The target is a bacterial bis(5'-nucleosyl)-tetraphosphatase (asymmetrical), an enzyme that cleaves dinucleoside tetraphosphates. Its binding site is an arginine-rich surface formed mainly by strands and loops, addressed here by a helical minibinder of 93 residues.

Target sequence: MARTLSAGVVVVRRFKGSWWFLLLRAYRNWDFPKGRVEENETPMQAALREVAEETGIEDLRFPWGKVYSETAPYRRNKVARYYLGETRQERFELRVNPDLGRPEHHEGRWCTSSEAARLLPDRLQPVLSWAVAMIERGEVKNPDHSRSRS

Starting binder sequence: DEQEALYDEISPSDLLDMVADMKAFAAKQEEKHGSQPLGISLESLDDLESEVKRMIANGASGAQIMRFIDQFLRSNGLDPDEMGDEEDMEDLQ

Predicted structure:
């Protein structure tokens, strides 16, 4: 079996002095927004498309750069790549999946890093830790990374 | 039990909706491909939905319903930790 690549974004929002992480739940399993990279798109294009399709968030910025973390291969040789992106949208929308006739995710939630660590499966803990580290580095080292150019 | 407390945060009605999503996925895959990766008959999924409805009517907690669904999935050769959105279900054998 050829390796499959899914791409998504650790979507974060600055709110009341803290960073909040957007998690999505299907059944009892929490993940970040992601989906399969389709023919004729880059992984970044797929990640942006899937975030928009699954959450309605379309204003992502990448103040930490287009950096990413990937899971180890799991299930039928799948790898999930997650970029790190910031939104200013508080509201998200769990959009209907036409193949199911309803949203494929049952819940979306803005979580603190502590809550996200509690909810996410073990395979995603390194991705969360990486994202937290990137955010913390950006706040100390790179003003352009953290906020605005001006 | 910390894990059971987390599972009680998921409402019983949300779990019923997830069963409905499994049914819709299985039906769509069977129509599209003549088989479906869950390996569970639509009749068995209907029975699962009926039992979850009964558990809700009897006041079962989210944790109780989830343990029942997990047992159902395992008895059908599925790993509940690998169940998820449509992409995850498509990745099953």
């Amino acid at each position: 079996m050829a390796r499959t690549l899914s791409a998504g974004v650790v979507v974060v929002r600055r709110f009341k002095g803290s960073w909040w992480f957007l998690l999505l739940r299907a059944y009892r399993n929490w993940d970040f927004p992601k989906g399969r990279v389709e023919e004729n798109e880059t992984p970044m294009q797929a990640a942006l498309r899937e975030v928009a399709e699954e959450t309605g968030i379309e204003d992502l910025r990448f103040p930490w750069g287009k950096v990413y973390s990937e899971t180890a291969p799991y299930r039928r040789n799948k790898v999930a790549r997650y970029y790190l992106g910031e939104t200013r949208q508080e509201r998200f929308e769990l959009r209907v999946n036409p193949d199911l006739g309803r949203p494929e995710h049952h819940e979306g939630r803005w979580c603190t890093s502590s809550e996200a660590a509690r909810l996410l499966p073990d395979r995603l803990q390194p991705v969360l830790s990486w994202a937290v580290a990137m955010i913390e580095r950006g706040e100390v080292k790179n003003p352009d990374h953290s906020r605005s150019r001006s | 039990d910390e894990q059971e407390a987390l599972y009680d945060e998921i409402s019983p009605s949300d779990l019923l909706d997830m069963v409905a999503d499994m049914k819709a996925f299985a039906a769509k895959q069977e129509e599209k491909h003549g088989s479906q990766p869950l390996g569970i008959s639509l009749e068995s999924l209907d029975d699962l939905e009926s039992e979850v409805k009964r558990m809700i009517a009897n006041g079962a907690s989210g944790a109780q319903i989830m343990r029942f669904i997990d047992q159902f999935l395992r008895s059908n050769g599925l790993d509940p930790d690998e169940m998820g959105d449509e992409e995850d279900m498509e990745d099953l054998q």

Binder helices 2 and 4 meet target Arg25, Tyr27, Arg28 and His106, while the acidic helix 5 faces target Lys34, Arg36 and Lys78, with the target's Glu104 nearby. All structures and binding effects described here are computational estimates that await experimental testing.

## Gln3→Trp and Met83→Asn

Together, Gln3→Trp and Met83→Asn leave predicted affinity about the same. Trp3 finds no stable partner, and position 83 loses its backbone hydrogen bond to target Asn29. The binder shifts and its Asp85 gains a salt bridge to target Arg75, perhaps in compensation. The starting design remains the incumbent, meaning the best design so far.

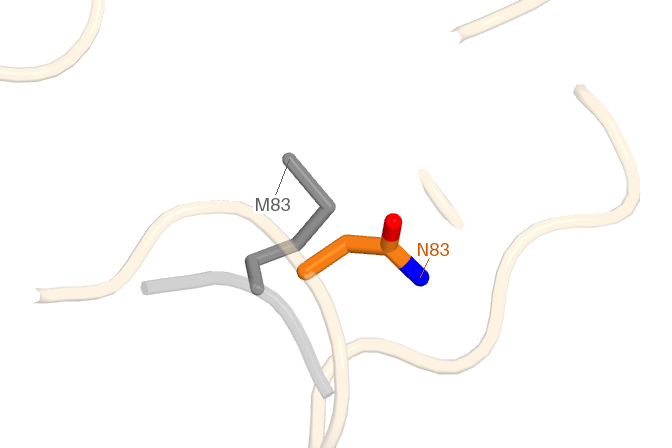
Met83→Asn, with the old binder overlaid on the new pose; old side chains are gray, new ones orange, and target residues, when close enough to appear, blue. Here and below, any dashes link polar atoms that lie close in one sampled model; the discussion ignores those that don't recur across predictions.

## Asp88→Asn and Glu90→Asn

With Asp88→Asn and Glu90→Asn, the modelled interaction is essentially unchanged, and neither is kept. In helix 5, Asn88 replaces salt bridges to target Arg75 and Lys78 with hydrogen bonds, while Asn90 exchanges a bridge to target Arg36 for a hydrogen bond to Glu104. Neutral polar contacts apparently suffice in the shifted pose.

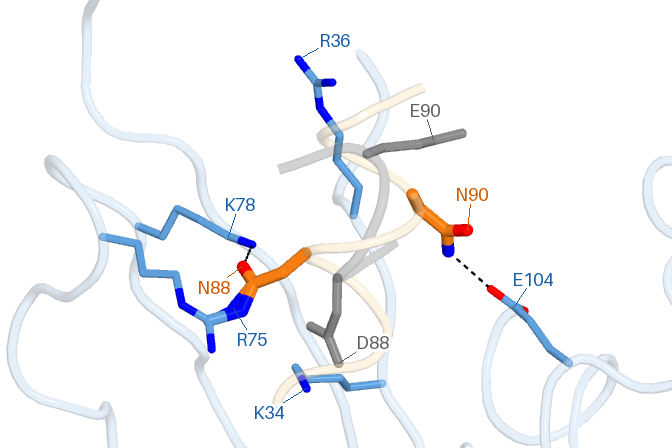
Asp88→Asn and Glu90→Asn with target Lys34, Arg36, Arg75, Lys78 and Glu104.

## Lys28→Tyr

Lys28→Tyr is expected to make little difference to affinity and is set aside. The new ring on helix 2 rests against target Asp99 and Leu100, but binder Asp17 loses its salt bridge to target Arg102, which may cancel any benefit.

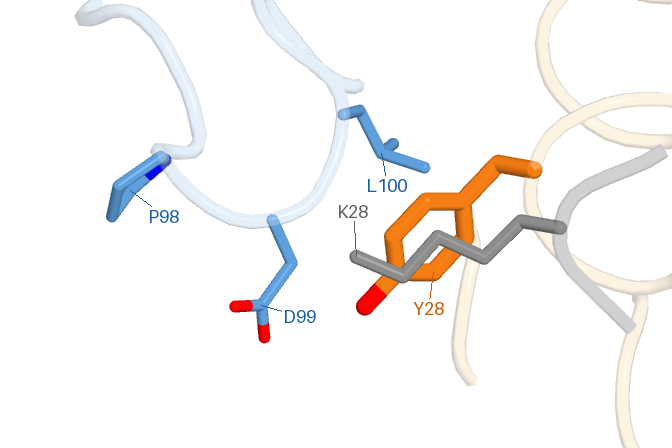
Lys28→Tyr beside target Pro98, Asp99 and Leu100.

## Glu86→Asp

Glu86→Asp is predicted to bind much like the incumbent, which stands. The shorter acid in helix 5 gains a salt bridge to target Lys34 and a hydrogen bond to His105. However, it stays near target Glu104 and also approaches Glu54, so charge repulsion probably persists.

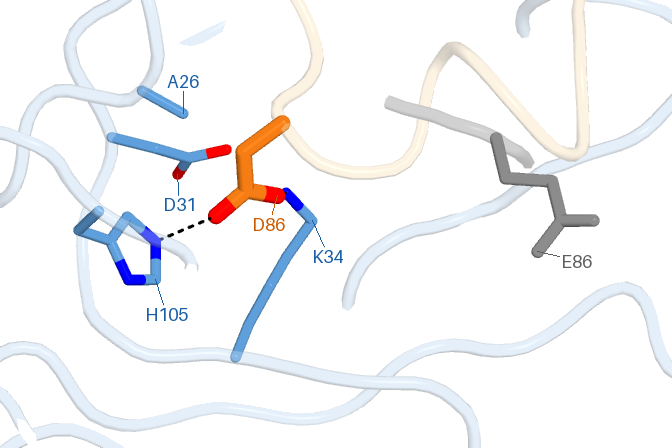
Glu86→Asp, overlaid in the new pose, with target Ala26, Asp31, Lys34 and His105.

## Glu86→Ile

Glu86→Ile is expected to enhance affinity and is carried forward. Isoleucine only grazes target Tyr27 and Leu100, but it removes a negative charge from beside target Glu104. Since aspartate retains that charge and brings no gain, relief of repulsion is a plausible explanation. Even a largely basic site can have a patch that disfavors acids.

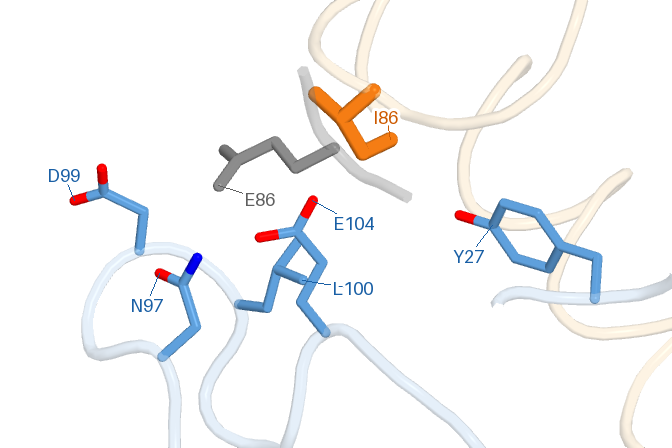
Glu86→Ile among target Tyr27, Asn97, Asp99, Leu100 and Glu104.

## Phe72→Tyr

Predicted affinity holds steady with Phe72→Tyr, which is not retained. Neither ring at this helix 4 position makes lasting contact with the target, so the added hydroxyl has no evident partner there.

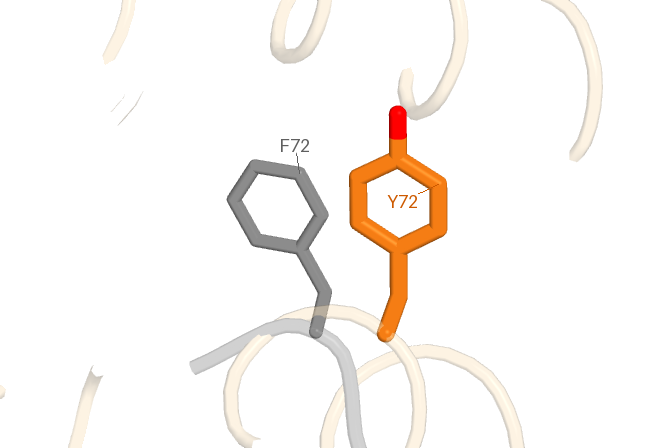
Phe72→Tyr, with no target residue near enough to be shown.

## Glu82→Phe

Glu82→Phe leaves the modelled interaction about as strong as before, and the incumbent stays. Both residues lie against target Arg75, suggesting that this loop contact does not depend on a negative charge.

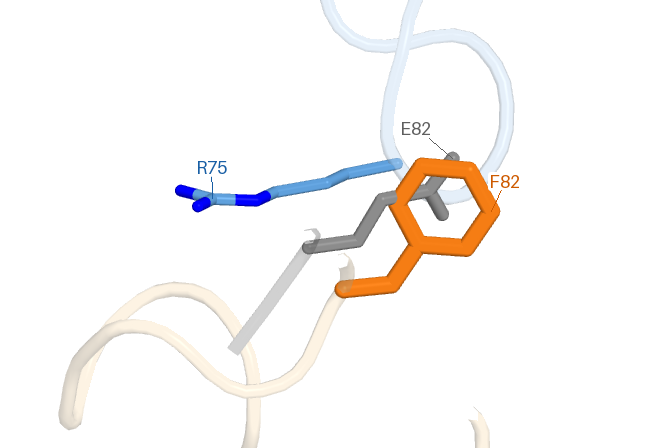
Glu82→Phe next to target Arg75.

## Asp14→Thr

Asp14→Thr is expected to reduce affinity and is rejected. Aspartate on helix 2 forms a salt bridge with target Arg25 and sits against His106, whereas the neutral threonine scarcely reaches either. Losing this charge pair is the likely cause, although the pose also shifts and neighboring contacts rearrange.

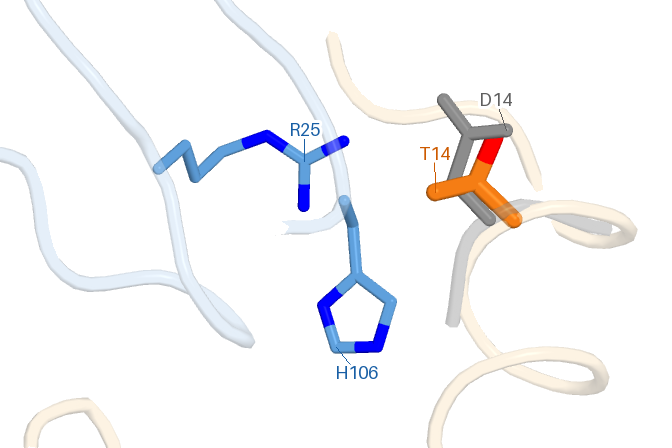
Asp14→Thr, overlaid in the new pose, with target Arg25 and His106.

## Met18→Phe and Asp88→Gln

The variant combining Met18→Phe and Asp88→Gln is expected to be a stronger binder and becomes the incumbent. Where methionine on helix 2 contacts target Tyr27, phenylalanine reaches both Tyr27 and His106. Gln88 gives up a salt bridge to target Lys78, and in the shifted pose binder Leu15 also meets target Tyr27. Broader aromatic packing could explain the gain, but neither mutation is tested alone, so the credit belongs to the pair.

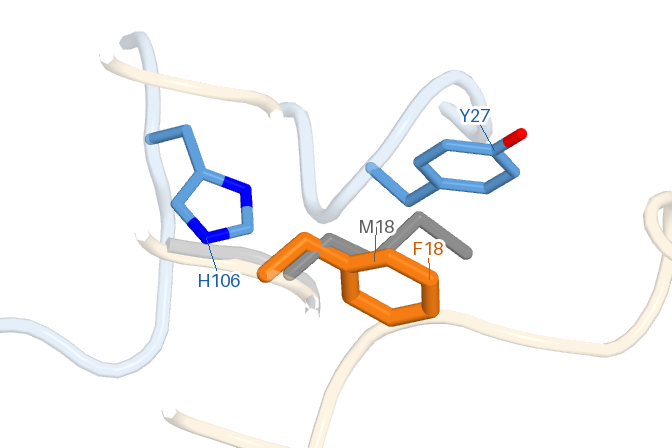
Met18→Phe, overlaid in the new pose, with target Tyr27 and His106.

## Gly84→Met

With Gly84→Met the modelled interaction gets far weaker, so glycine stays. This loop glycine lightly brushes target Ala26 and Tyr27. Methionine instead presses against target Asn29, while binder Phe18 and Asp21 lose their contacts with target His106. A long side chain here may disturb the seating of helix 2.

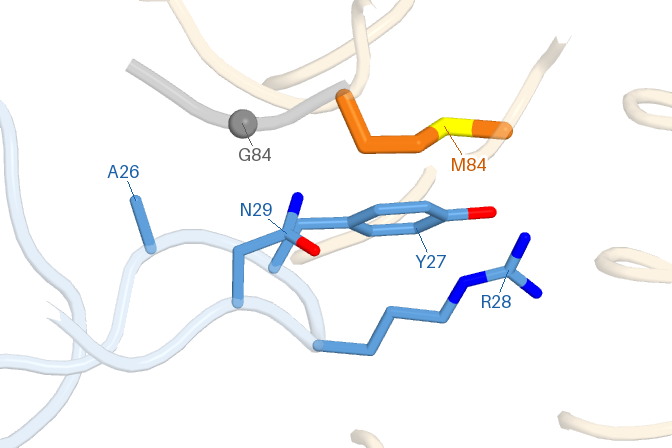
Gly84→Met beside target Ala26, Tyr27, Arg28 and Asn29.

## Pro80→Asp and Gln93→Arg

Pro80→Asp with Gln93→Arg is expected to reduce affinity sharply, and both are discarded. In the incumbent, these loop residues make backbone hydrogen bonds to target Asn29 and Arg76, respectively. The variant cannot be placed reliably on the target, so its contacts offer no explanation. Lost loop rigidity and added positive charge near a basic surface are both possible causes.

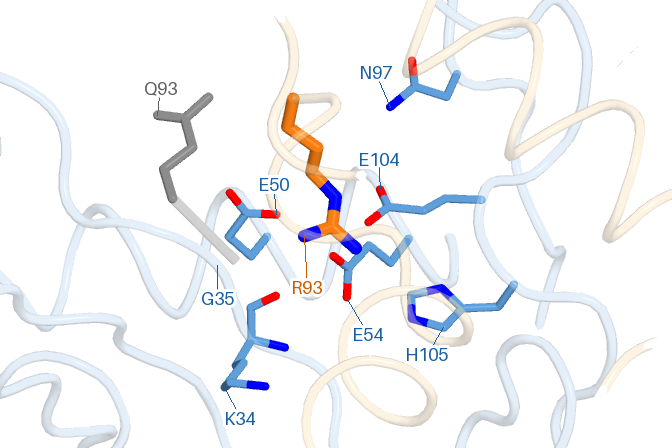
Gln93→Arg, superimposed on the earlier design's pose, with target residues including Lys34, Glu50, Glu54 and Glu104.

## Met66→Ile

The modelled interaction gets stronger with Met66→Ile, which joins the incumbent. Both residues, on helix 4, lie against target Tyr27 and Arg28 and make a backbone hydrogen bond to Tyr27. The unchanged partners do not explain the gain, though the branched, less flexible isoleucine may fit them at a lower entropic cost.

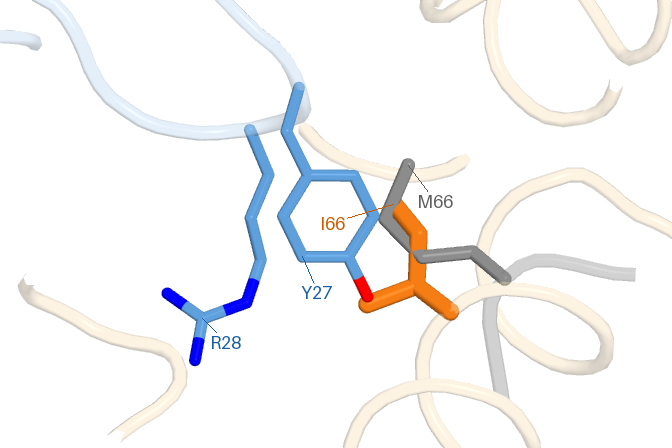
Met66→Ile with target Tyr27 and Arg28.

## Ile10→Val and Asp81→Gly

Ile10→Val and Asp81→Gly have little joint effect on predicted affinity and are not adopted. The smaller valine keeps contact with target Arg25 but loses Arg28, and glycine gives up a salt bridge to that same Arg28. These loop contacts seem dispensable, perhaps because other binder residues also engage the arginine.

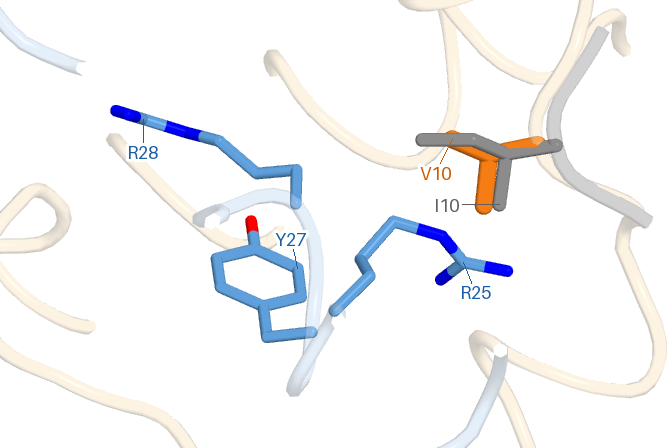
Ile10→Val near target Arg25, Tyr27 and Arg28.

## Glu9→Ile

Glu9→Ile is expected to be a comparable binder, leaving the incumbent in place. In this background the helix 1 glutamate makes only glancing contact with target Arg109, and isoleucine does the same.

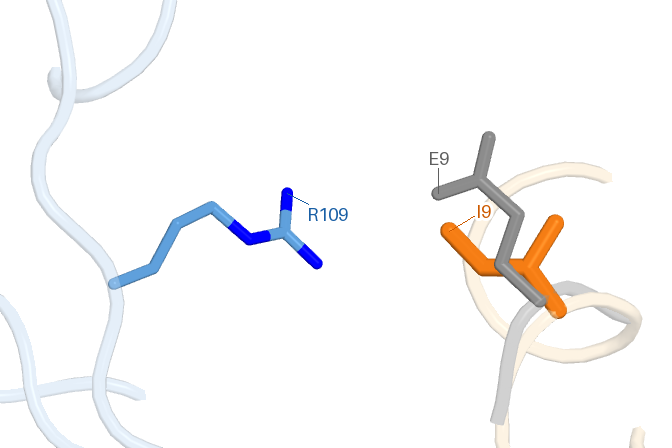
Glu9→Ile beside target Arg109.

## Glu2→Thr

Computed affinity hardly moves with Glu2→Thr, which is not kept. Glutamate at the start of helix 1 only skims target Arg118, and threonine has no persistent partner, consistent with a peripheral position.

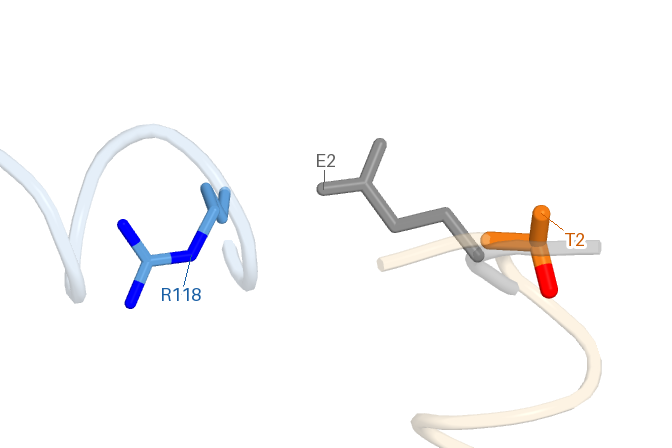
Glu2→Thr with target Arg118.

## Gly84→Ala

Gly84→Ala is predicted to be neutral for binding, and glycine is retained. Alanine nestles against target Ala26 and Asn29 without the losses at target His106 seen with methionine. The loop therefore appears to have room for a small side chain.

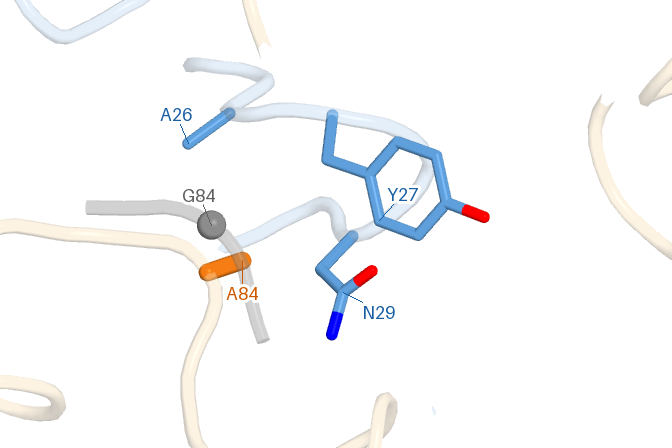
Gly84→Ala beside target Ala26, Tyr27 and Asn29.

## Glu9→Trp

Glu9→Trp brings no appreciable change in expected affinity and is passed over. Despite its size, tryptophan finds no stable contact to replace the marginal one with target Arg109. As with isoleucine, added hydrophobic surface seems to go unused here.

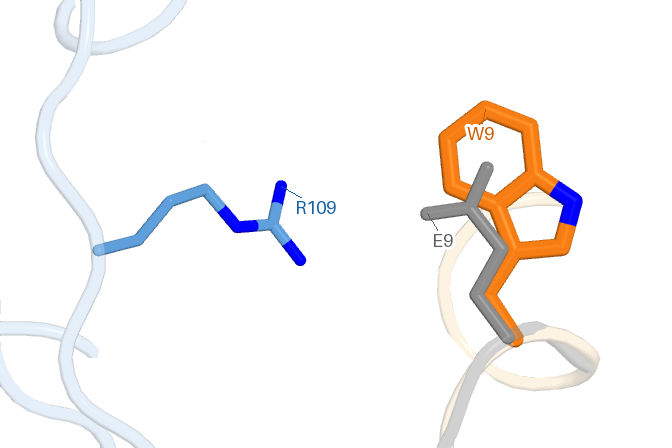
Glu9→Trp with target Arg109.

## Asp81→Ser

With Asp81→Ser, the modelled interaction is about level with that of the incumbent, which stays. Serine loses the salt bridge to target Arg28 and only brushes it and Asn29. This agrees with the glycine variant in suggesting that the bridge contributes little.

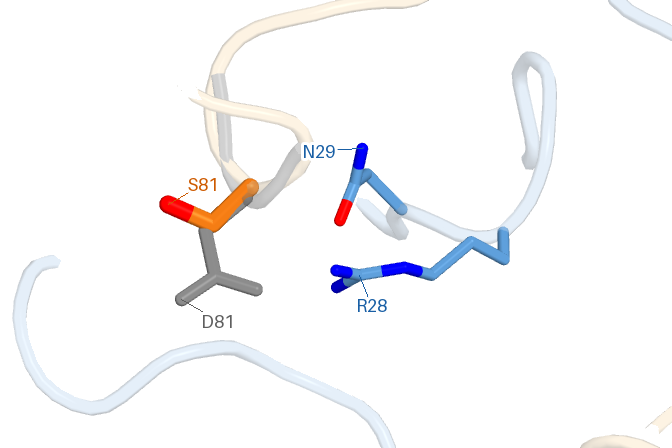
Asp81→Ser near target Arg28 and Asn29.

## What the predictions favor

The best design carries Met18→Phe, Met66→Ile, Glu86→Ile and Asp88→Gln. It is expected to be a far stronger binder than the starting design, and its interface is modelled with confidence.

Final binder sequence: DEQEALYDEISPSDLLDFVADMKAFAAKQEEKHGSQPLGISLESLDDLESEVKRMIANGASGAQIIRFIDQFLRSNGLDPDEMGDIEQMEDLQ

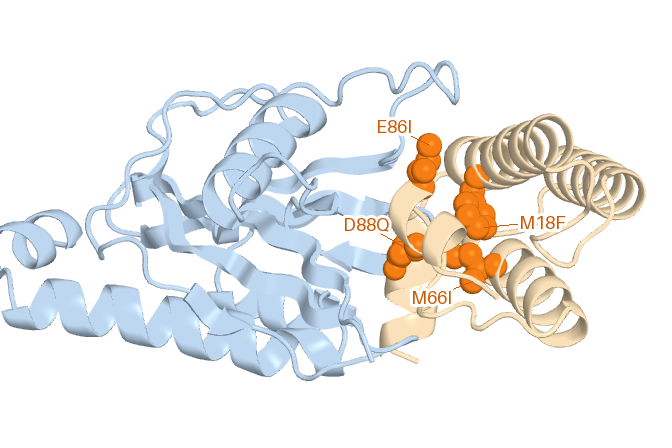
The final complex, with the target pale blue, the binder pale orange and side chains that differ from the start as orange spheres.

The predictions favor a hydrophobic cluster around target Tyr27, supplied by binder Leu15, Phe18, Ile66 and Ile69. Isoleucine is preferred to methionine at position 66, while the support for an aromatic residue at 18 comes only in combination with Gln88. Around this cluster, binder acids meet target bases: Asp14 pairs with Arg25, Asp21 with Arg102, Asp70 with Arg28, and Glu87, Glu90 and Asp91 with the patch of Lys34, Arg36 and Lys78. Of these acids, only Asp14 is tested alone, and the result favors keeping it.

Negative charge is not favored everywhere. Binder position 86, beside target Glu104, fares better as isoleucine than as an acid, and the charges at binder positions 2, 9, 81 and 82 appear optional. The models argue against a long side chain at position 84, where glycine or alanine fits, and against introducing Asp80 and Arg93 together.